Substitutions in a minibinder directed at a bacterial histidine phosphatase family protein

The target was a bacterial histidine phosphatase family protein: MSSPGSAPPVVMFIRHGEKPADDGPPHGVNVHGEHDPHGLSVRGWTRAGALAALFAHAPSGAHPGVVRPSRVMATEASDEAKSRREVDTARPTADRLGTPLEDGHSHGEEKEVAAEVLSKPESTLIVWHHGTIATLVREFALVNARDVPERWPEERFDLIWVLTREPGSDLAYRFSVVPQGLLVDDRGDVAM

The starting design was a 64-residue minibinder: MAKSSFKDDLLEGAKHGMRNRRIIRGALKRLGVDTDDDKAIEEALKDPEFDKYAQEILAEILNN

Here is the predicted structure of the unmutated complex.
């Protein structure tokens, strides 16, 4: 059990930015500007850049509960999941905030990531694989666990899942969802 | 210390895909957006024509 004040006040989760179509357009592009079907689409890179602005200017009334993170984490590519999209999405924010991008965990390591996050007092942004974000969120003690969806909606790239430490609690968090509202066709609702 | 604008943060974030800054600036230019007006830029990112222009500029870059 961590001591009071050692766990982060806020933990935030997003999915990677938009991916390319299988046979483009939209085409995938890597960090070097080269065609890469495992990269982000241009829309995905635009979202990554806009997210850096969103987090660097947080908090704001437009994104209640979202804070400027002091740590940025992303799932690591692996032999089984060769995509670097989470890292690509997270890096603009990490660089803008002047903090290292922590990418030492892969999907399937949700318990380890949660423990690592809970071990430090820094509010944290985590860019994670959509298939297991809900598993990762459930590793935290939640006062409203039933509000966490069974899974991240596969069509949504435009949400922020937010854990806010519950007032009067050293360990428990409240789950909420905030729309990003950054790009065309982003939805203003949090329906999942 | 110095306050950064939404534009500055957007373009600084985009530098990581070496061509993404060029694509984003190009799409904003095609929309006629005043790049000193953060609200105009924020609204431009929500314009369907932004995505269209960004895809066209990317296609030009990839074909050259």
């Amino acid at each position: 059990m961590s001591s009071p004040g050692s766990a982060p006040p806020v933990v935030m989760f997003i999915r990677h930015g938009e991916k390319p179509a299988d046979d483009g357009p939209p085409h995938g592009v890597n960090v070097h500007g080269e065609h890469d079907p495992h990269g982000l689409s241009v829309r995905g890179w635009t979202r990554a850049g806009a997210l850096a602005a969103l987090f660097a200017h947080a908090p704001s009334g437009a994104h209640p509960g979202v804070v400027r993170p002091s740590r940025v984490m992303a799932t690591e590519a692996s032999d089984e999941a060769k995509s670097r999209r989470e890292v690509d999405t997270a890096r603009p924010t990490a660089d803008r905030l002047g903090t290292p991008l922590e990418d030492g965990h892969s999907h399937g390591e949700e318990k380890e990531v949660a423990a690592e996050v809970l071990s430090k007092p820094e509010s944290t942004l985590i860019v994670w694989h959509h298939g297991t974000i809900a598993t990762l969120v459930r590793e935290f003690a939640l006062v409203n666990a039933r509000d966490v969806p069974e899974r991240w909606p596969e069509e949504r790239f435009d949400l922020i899942w937010v854990l806010t430490r519950e007032p009067g609690s050293d360990l428990a968090y409240r789950f909420s969802v905030v729309p990003q509202g950054l790009l065309v066709d982003d939805r203003g609702d949090v329906a999942m | 210390m110095a306050k950064s604008s939404f534009k500055d943060d957007l373009l600084e974030g985009a530098k990581h895909g070496m061509r993404n800054r060029r694509i984003i600036r190009g799409a904003l230019k095609r929309l006629g957006v005043d790049t000193d007006d953060d609200k105009a830029i924020e609204e431009a990112l929500k314009d369907p024509e932004f995505d269209k222009y960004a895809q066209e500029i990317l296609a030009e870059i990839l074909n050259n």

The target site comprised helical residues from Val42 to Ala50 and from Arg91 to Arg96, with loops from Pro25 to His35 and from Gly181 to Val184. All structures were predicted, and every effect rests on a computed assessment of the interface, not on measurement. Each candidate was made from, and compared with, the best design so far, called the reference.

Candidate 1 changed serine 4 to tyrosine in a loop and leucine 58 to tyrosine in helix 3. The starting design had no reliable placement on the target, so its residues had no assignable contacts. Here the substitutions kept predicted binding about steady. Placement remained uncertain, and the reference was retained.

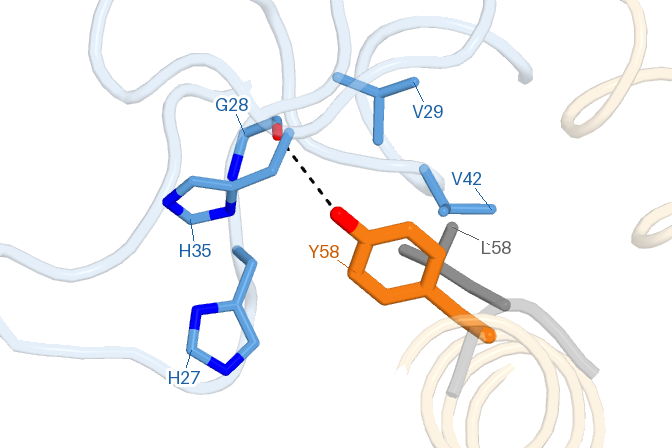
Leucine 58 to tyrosine near target His27, Val29 and Val42, with the old side chain gray, the new one orange and target residues blue. Only one of the repeated predictions is pictured each time, with dashes for its possible hydrogen bonds; only those that persist from model to model count as bonds in the text.

Candidate 2 changed glycine 13 to valine in a loop, asparagine 20 to aspartate and isoleucine 24 to leucine in helix 1, and proline 48 to valine in helix 3. Under these substitutions, predicted affinity went down. No dependable pose emerged to explain why.

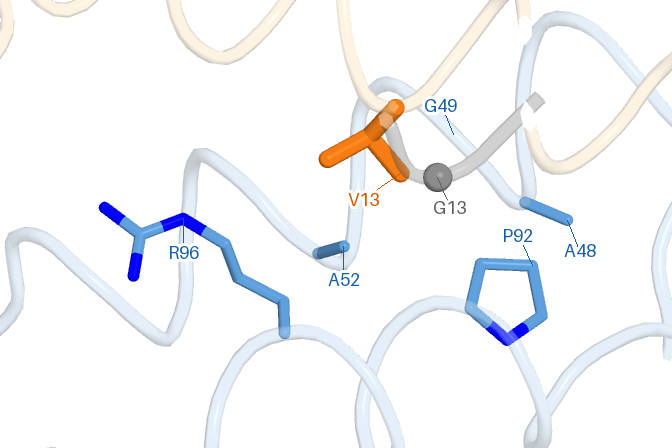
Glycine 13 to valine, with target Gly49, Pro92 and Arg96.

Candidate 3 changed leucine 10 to aspartate in a loop, lysine 46 to arginine in helix 2, and glutamine 55 to threonine and leucine 62 to asparagine in helix 3. This variant was predicted to bind less strongly than the reference. Its contacts were likewise unresolved.

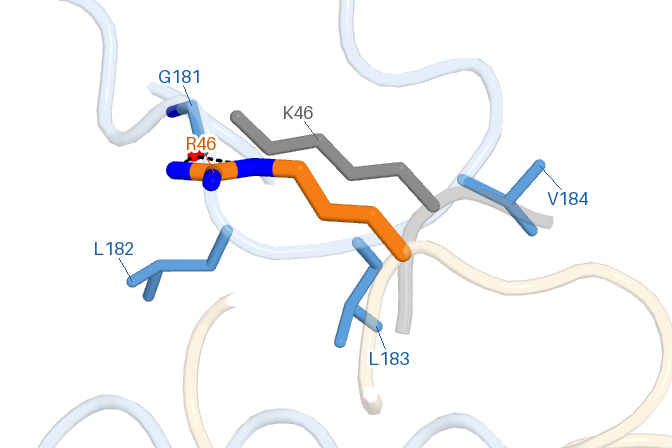
Lysine 46 to arginine, with target Gly181 through Val184.

Candidate 4 changed leucine 10 to isoleucine, histidine 16 to aspartate and aspartate 47 to serine in loops, and alanine 54 to lysine in helix 3. Here the substitutions lowered modelled binding, again without a trustworthy pose.

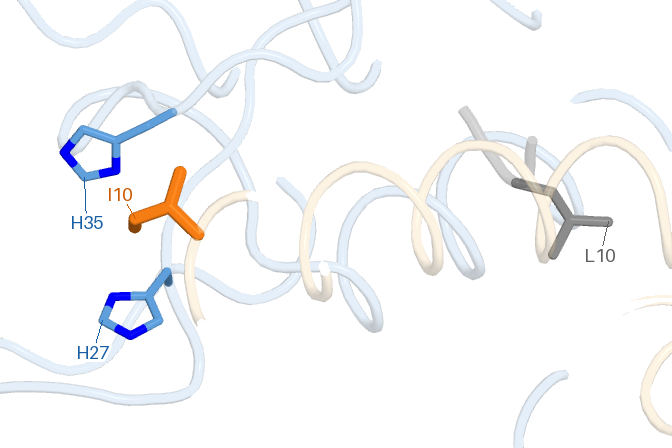
Leucine 10 to isoleucine, with target His27 and His35 and the old binder overlaid on the new pose.

Candidate 5 changed serine 5 to glutamine in a loop, leucine 45 to histidine in helix 2, and proline 48 to valine and leucine 58 to methionine in helix 3. Under this combination, computed affinity fell. The complex was too uncertain to interpret.

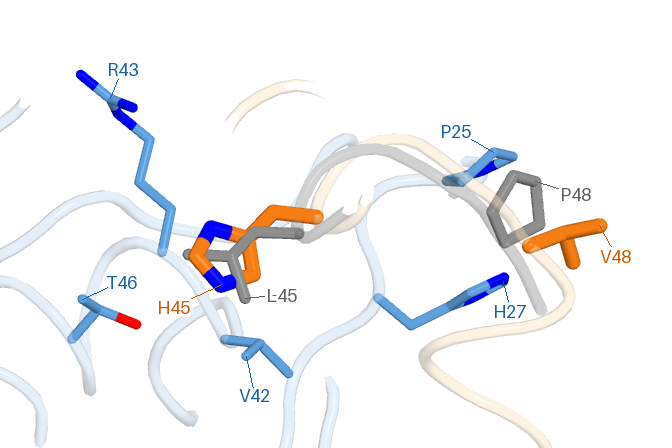
Leucine 45 to histidine and proline 48 to valine, with target Val42, Arg43 and Thr46 and the old binder overlaid on the new pose.

Candidate 6 changed aspartate 9 to glycine in a loop, lysine 46 to arginine in helix 2, and alanine 54 to leucine and leucine 62 to phenylalanine in helix 3. The variant was expected to bind less strongly than the reference. It found no settled position, and the starting design was kept.

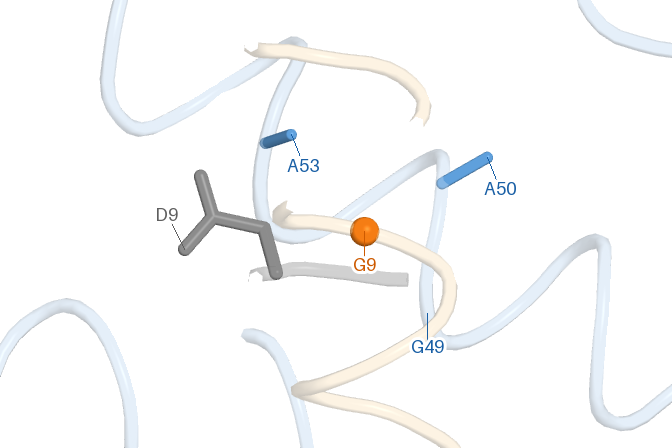
Aspartate 9 to glycine, with target Gly49, Ala50 and Ala53 and the old binder overlaid on the new pose.

Candidate 7 changed asparagine 20 to leucine in helix 1 and phenylalanine 50 to tyrosine in helix 3. Here the pair raised predicted binding greatly, and the candidate became the reference. A defined pose appeared, in which binder Leu20 lay against target Trp45, while binder Tyr50 packed against and hydrogen-bonded to target Thr46. Leucine probably offered the indole ring a better nonpolar partner than an amide, and tyrosine added a hydroxyl while preserving an aromatic ring. Neither substitution was tested alone.

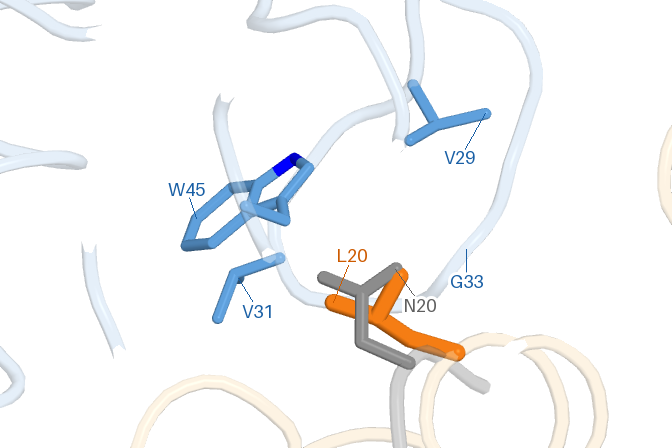
Asparagine 20 to leucine, with target Val29, Val31 and Trp45.

Candidate 8 changed aspartate 8 to glutamate, aspartate 9 to serine and glutamine 55 to glutamate. In the binder's loop, Asp8 had no stable contact, whereas Asp9 touched target Ala53, hydrogen-bonded to His57 and formed a salt bridge with Arg96. Binder Gln55 rested on target Pro26. Under these substitutions, predicted affinity went up, and all were carried forward. Ser9 hydrogen-bonded to target Arg96 and met Ala52 and Ala53. Glu8 grazed target Arg96, which lost its hydrogen bond to binder Ser4, and Glu55 stayed on target Pro26. A small polar residue may have suited the alanine-rich surface, although its contribution was not isolated.

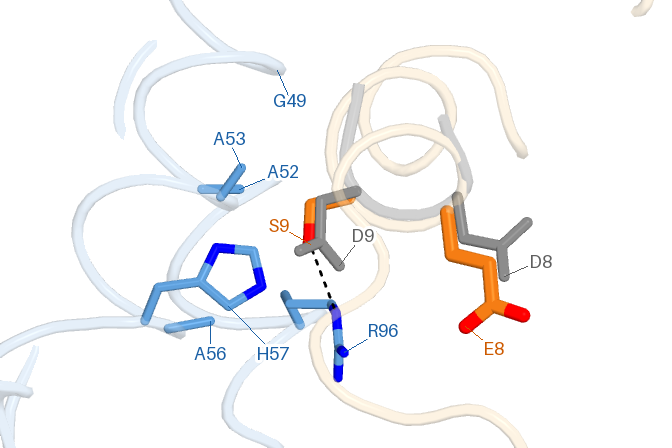
Aspartate 9 to serine and aspartate 8 to glutamate, with target Ala52, Ala53, His57 and Arg96.

Candidate 9 changed histidine 16 to methionine, leucine 45 to isoleucine, aspartate 47 to asparagine and, in helix 3, alanine 59 to aspartate. His16 had contacted target Val31, and Leu45 had lain against target Thr46 and Leu183 with a backbone hydrogen bond to Val184. Asp47 had brushed target Val184, and Ala59 had no steady partner. The variant was predicted to bind more strongly than the reference and replaced it. Ile45 and Asn47 kept their predecessors' contacts, while Met16 and Asp59 only skimmed target Val31 and His27, respectively. Elsewhere, binder Gly17 gained a backbone hydrogen bond with target Val31, and binder Asp51 and Ala54 reached target Arg43 and Val42. Binder Glu12 left target Pro92 and Asp95. The benefit may therefore have been indirect, arising from backbone pairing and reduced repulsion between acids.

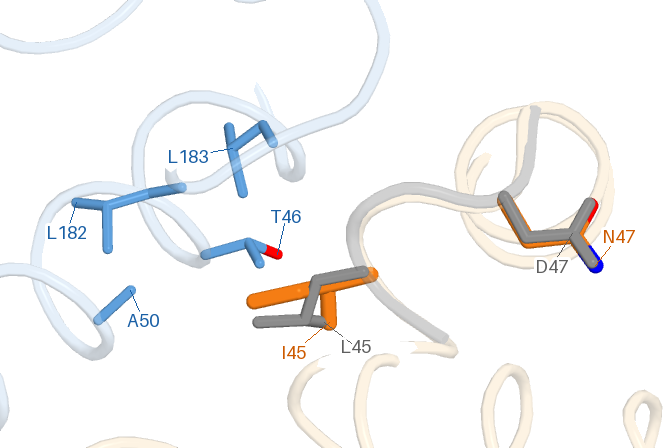
Leucine 45 to isoleucine and aspartate 47 to asparagine, with target Thr46, Leu182 and Leu183.

Candidate 10 changed glutamate 8 to tryptophan, serine 9 to leucine, leucine 58 to serine and leucine 62 to serine. Glu8 had no lasting contact in the reference, and Ser9 had engaged target Ala52, Ala53 and Arg96. Leu58 had covered target His27 and Val29, and Leu62 target His35. Here the substitutions lowered predicted binding sharply and were discarded. Trp8 met target Arg96 and Ser62 hydrogen-bonded to target His35, but Leu9 retained only target Ala53 and Ser58 merely grazed target His35. Lost nonpolar packing along helix 3 and the missing hydrogen bond at position 9 plausibly outweighed the gains.

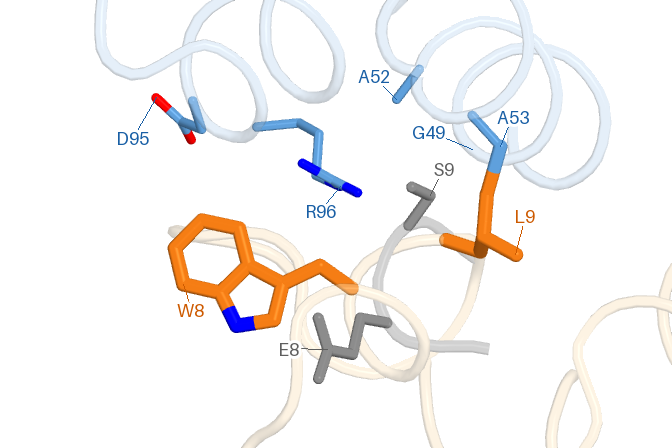
Serine 9 to leucine and glutamate 8 to tryptophan, with target Ala52, Ala53 and Arg96.

Candidate 11 changed alanine 14 to lysine and lysine 46 to glycine. Loop residue Ala14 had lightly touched target Asp95, and Lys46 had lain along target Leu182 and Leu183, hydrogen-bonding to the Gly181 backbone. Under this pair, computed affinity dropped steeply, and the reference stood. Lys14 found no steady partner despite the nearby acid, and Gly46 made only faint contact with the target loop. Glycine lacks both the aliphatic stem and the amine of lysine and can destabilize a helix, which may explain part of the loss.

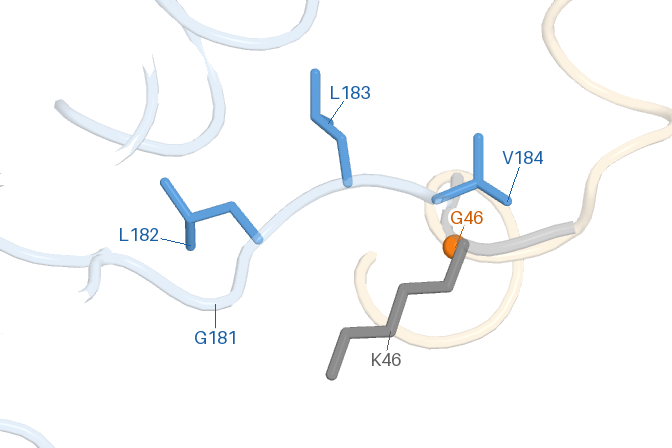
Lysine 46 to glycine, with target Gly181 through Val184.

Candidate 12 changed phenylalanine 6 to serine and leucine 10 to threonine, both in the binder's loop. Phe6 had rested on target Ala50 and Ala53, and Leu10 on target Thr46 and Gly49. The variant was modelled as binding more strongly and became the reference. Ser6 made no stable contact, Thr10 only brushed target Gly49 and Arg96, and binder Ser9 lost its packing and hydrogen bond. However, binder Leu11 reached target Ala50, binder Ala14 settled against target Asp95, and binder Lys15 formed a salt bridge with that aspartate. The smaller side chains may have let the loop reseat.

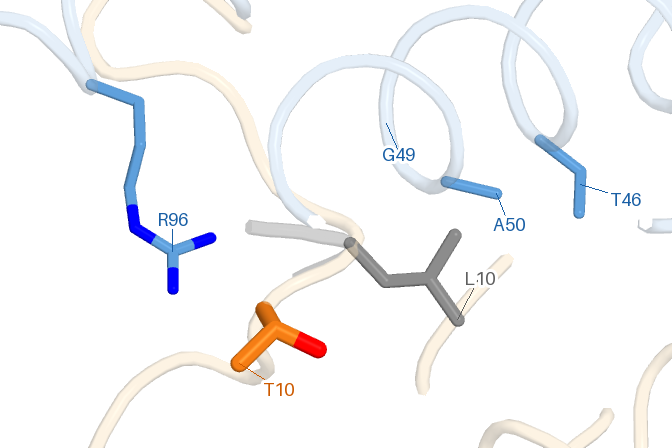
Leucine 10 to threonine, with target Thr46, Gly49 and Arg96.

Candidate 13 changed lysine 15 to isoleucine, aspartate 51 to threonine and leucine 58 to phenylalanine. Lys15 had touched target Arg91 and paired with Asp95. In helix 3, Asp51 had formed a salt bridge with target Arg43, and Leu58 had contacted target Val29 and Val42. Here the substitutions greatly lowered expected binding and were not kept. Phe58 added target His27 and Gly28, and binder Leu20 reached target Val29, but both salt bridges disappeared. Binder Leu11 and Ala14 also left target Ala50 and Asp95, and binder Gly17 lost its backbone bond. Extra packing apparently could not replace these interactions.

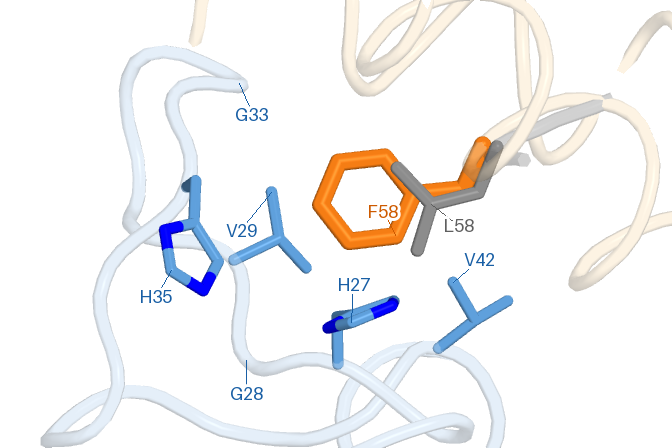
Leucine 58 to phenylalanine, with target His27, Gly28, Val29 and Val42.

Candidate 14 changed glycine 13 to arginine, leucine 20 to methionine, glutamate 55 to alanine and leucine 62 to phenylalanine. Gly13 had skimmed target Pro92, while Leu20 had packed against target Val31 and Trp45, Glu55 against target Pro26, and Leu62 against target His27 and His35. Under these substitutions, predicted affinity fell far below that of the reference. The pose shifted: Arg13 and Ala55 had no steady partners and Met20 kept only target Trp45, although Phe62 added target Glu34. Binder Leu11, Ala14 and Lys15 also lost packing, perhaps because a bulky residue in place of glycine disturbed their loop.

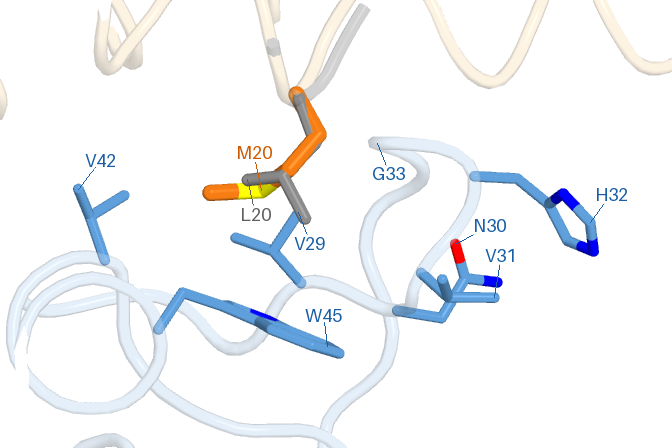
Leucine 20 to methionine, with target Val31, Val42 and Trp45.

Candidate 15 changed methionine 16 to phenylalanine in the loop and isoleucine 23 to leucine in helix 1. Met16 had lain against target Trp45, and Ile23 against target Val42. The variant was predicted to bind far less strongly than the reference. Phe16 touched target Trp45 and Pro92, but Leu23 lost steady contact. Binder Leu11 left target Ala50, and binder Lys15 left target Arg91 and Asp95. The rigid ring may have displaced the loop, or leucine's different branching may have fitted poorly.

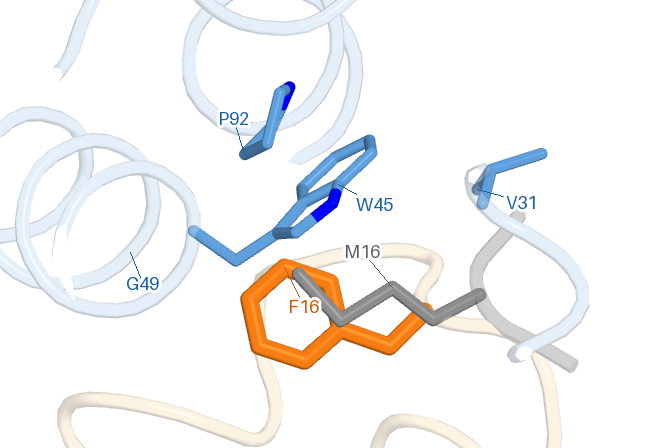
Methionine 16 to phenylalanine, with target Val31, Trp45 and Pro92.

The best design overall was candidate 12, which also carried the substitutions of candidates 7, 8 and 9. Its interface was confidently modelled, and its predicted binding far exceeded that of the start.

Its sequence was: MAKSSSKESTLEGAKMGMRLRRIIRGALKRLGVDTDDDKAIEEAIKNPEYDKYAEEILDEILNN

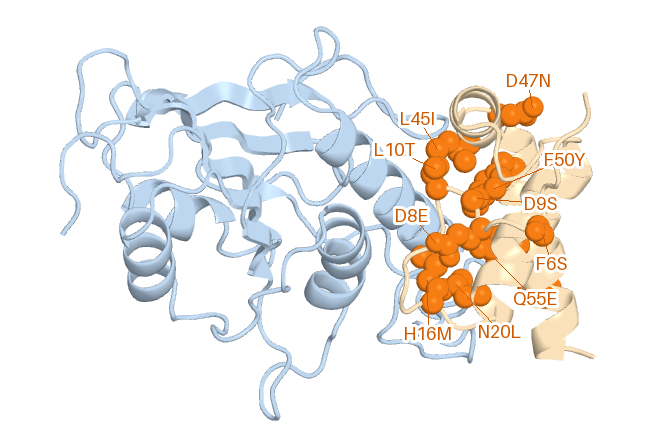
The final complex, with the target pale blue, the binder pale orange and side chains differing from the start as orange spheres.

The predictions favored aliphatic Leu20 against target Trp45 and Val31, together with hydrogen-bonding Tyr50 at target Thr46. Around this pair they favored nonpolar side chains of moderate size: Leu11 at target Thr46 and Ala50, Met16 at target Trp45, Ile23 and Leu58 at target Val42, Ile45 at target Leu183, and Leu62 at target His27 and His35. The preferred polar contacts joined basic Lys15 to target Asp95, acidic Asp51 to target Arg43, and Lys46 to the backbone of target Gly181, while binder Gly17 and Ile45 paired their backbones with target Val31 and Val184. Small polar residues were favored at binder positions 6 and 10.

The predictions disfavored combinations that removed those charged side chains, shortened the helix 3 leucines to serine, or added bulk at binder loop positions 13, 14 or 16, even when new contacts appeared. Because substitutions always came in groups, the preference at any single position remained an inference.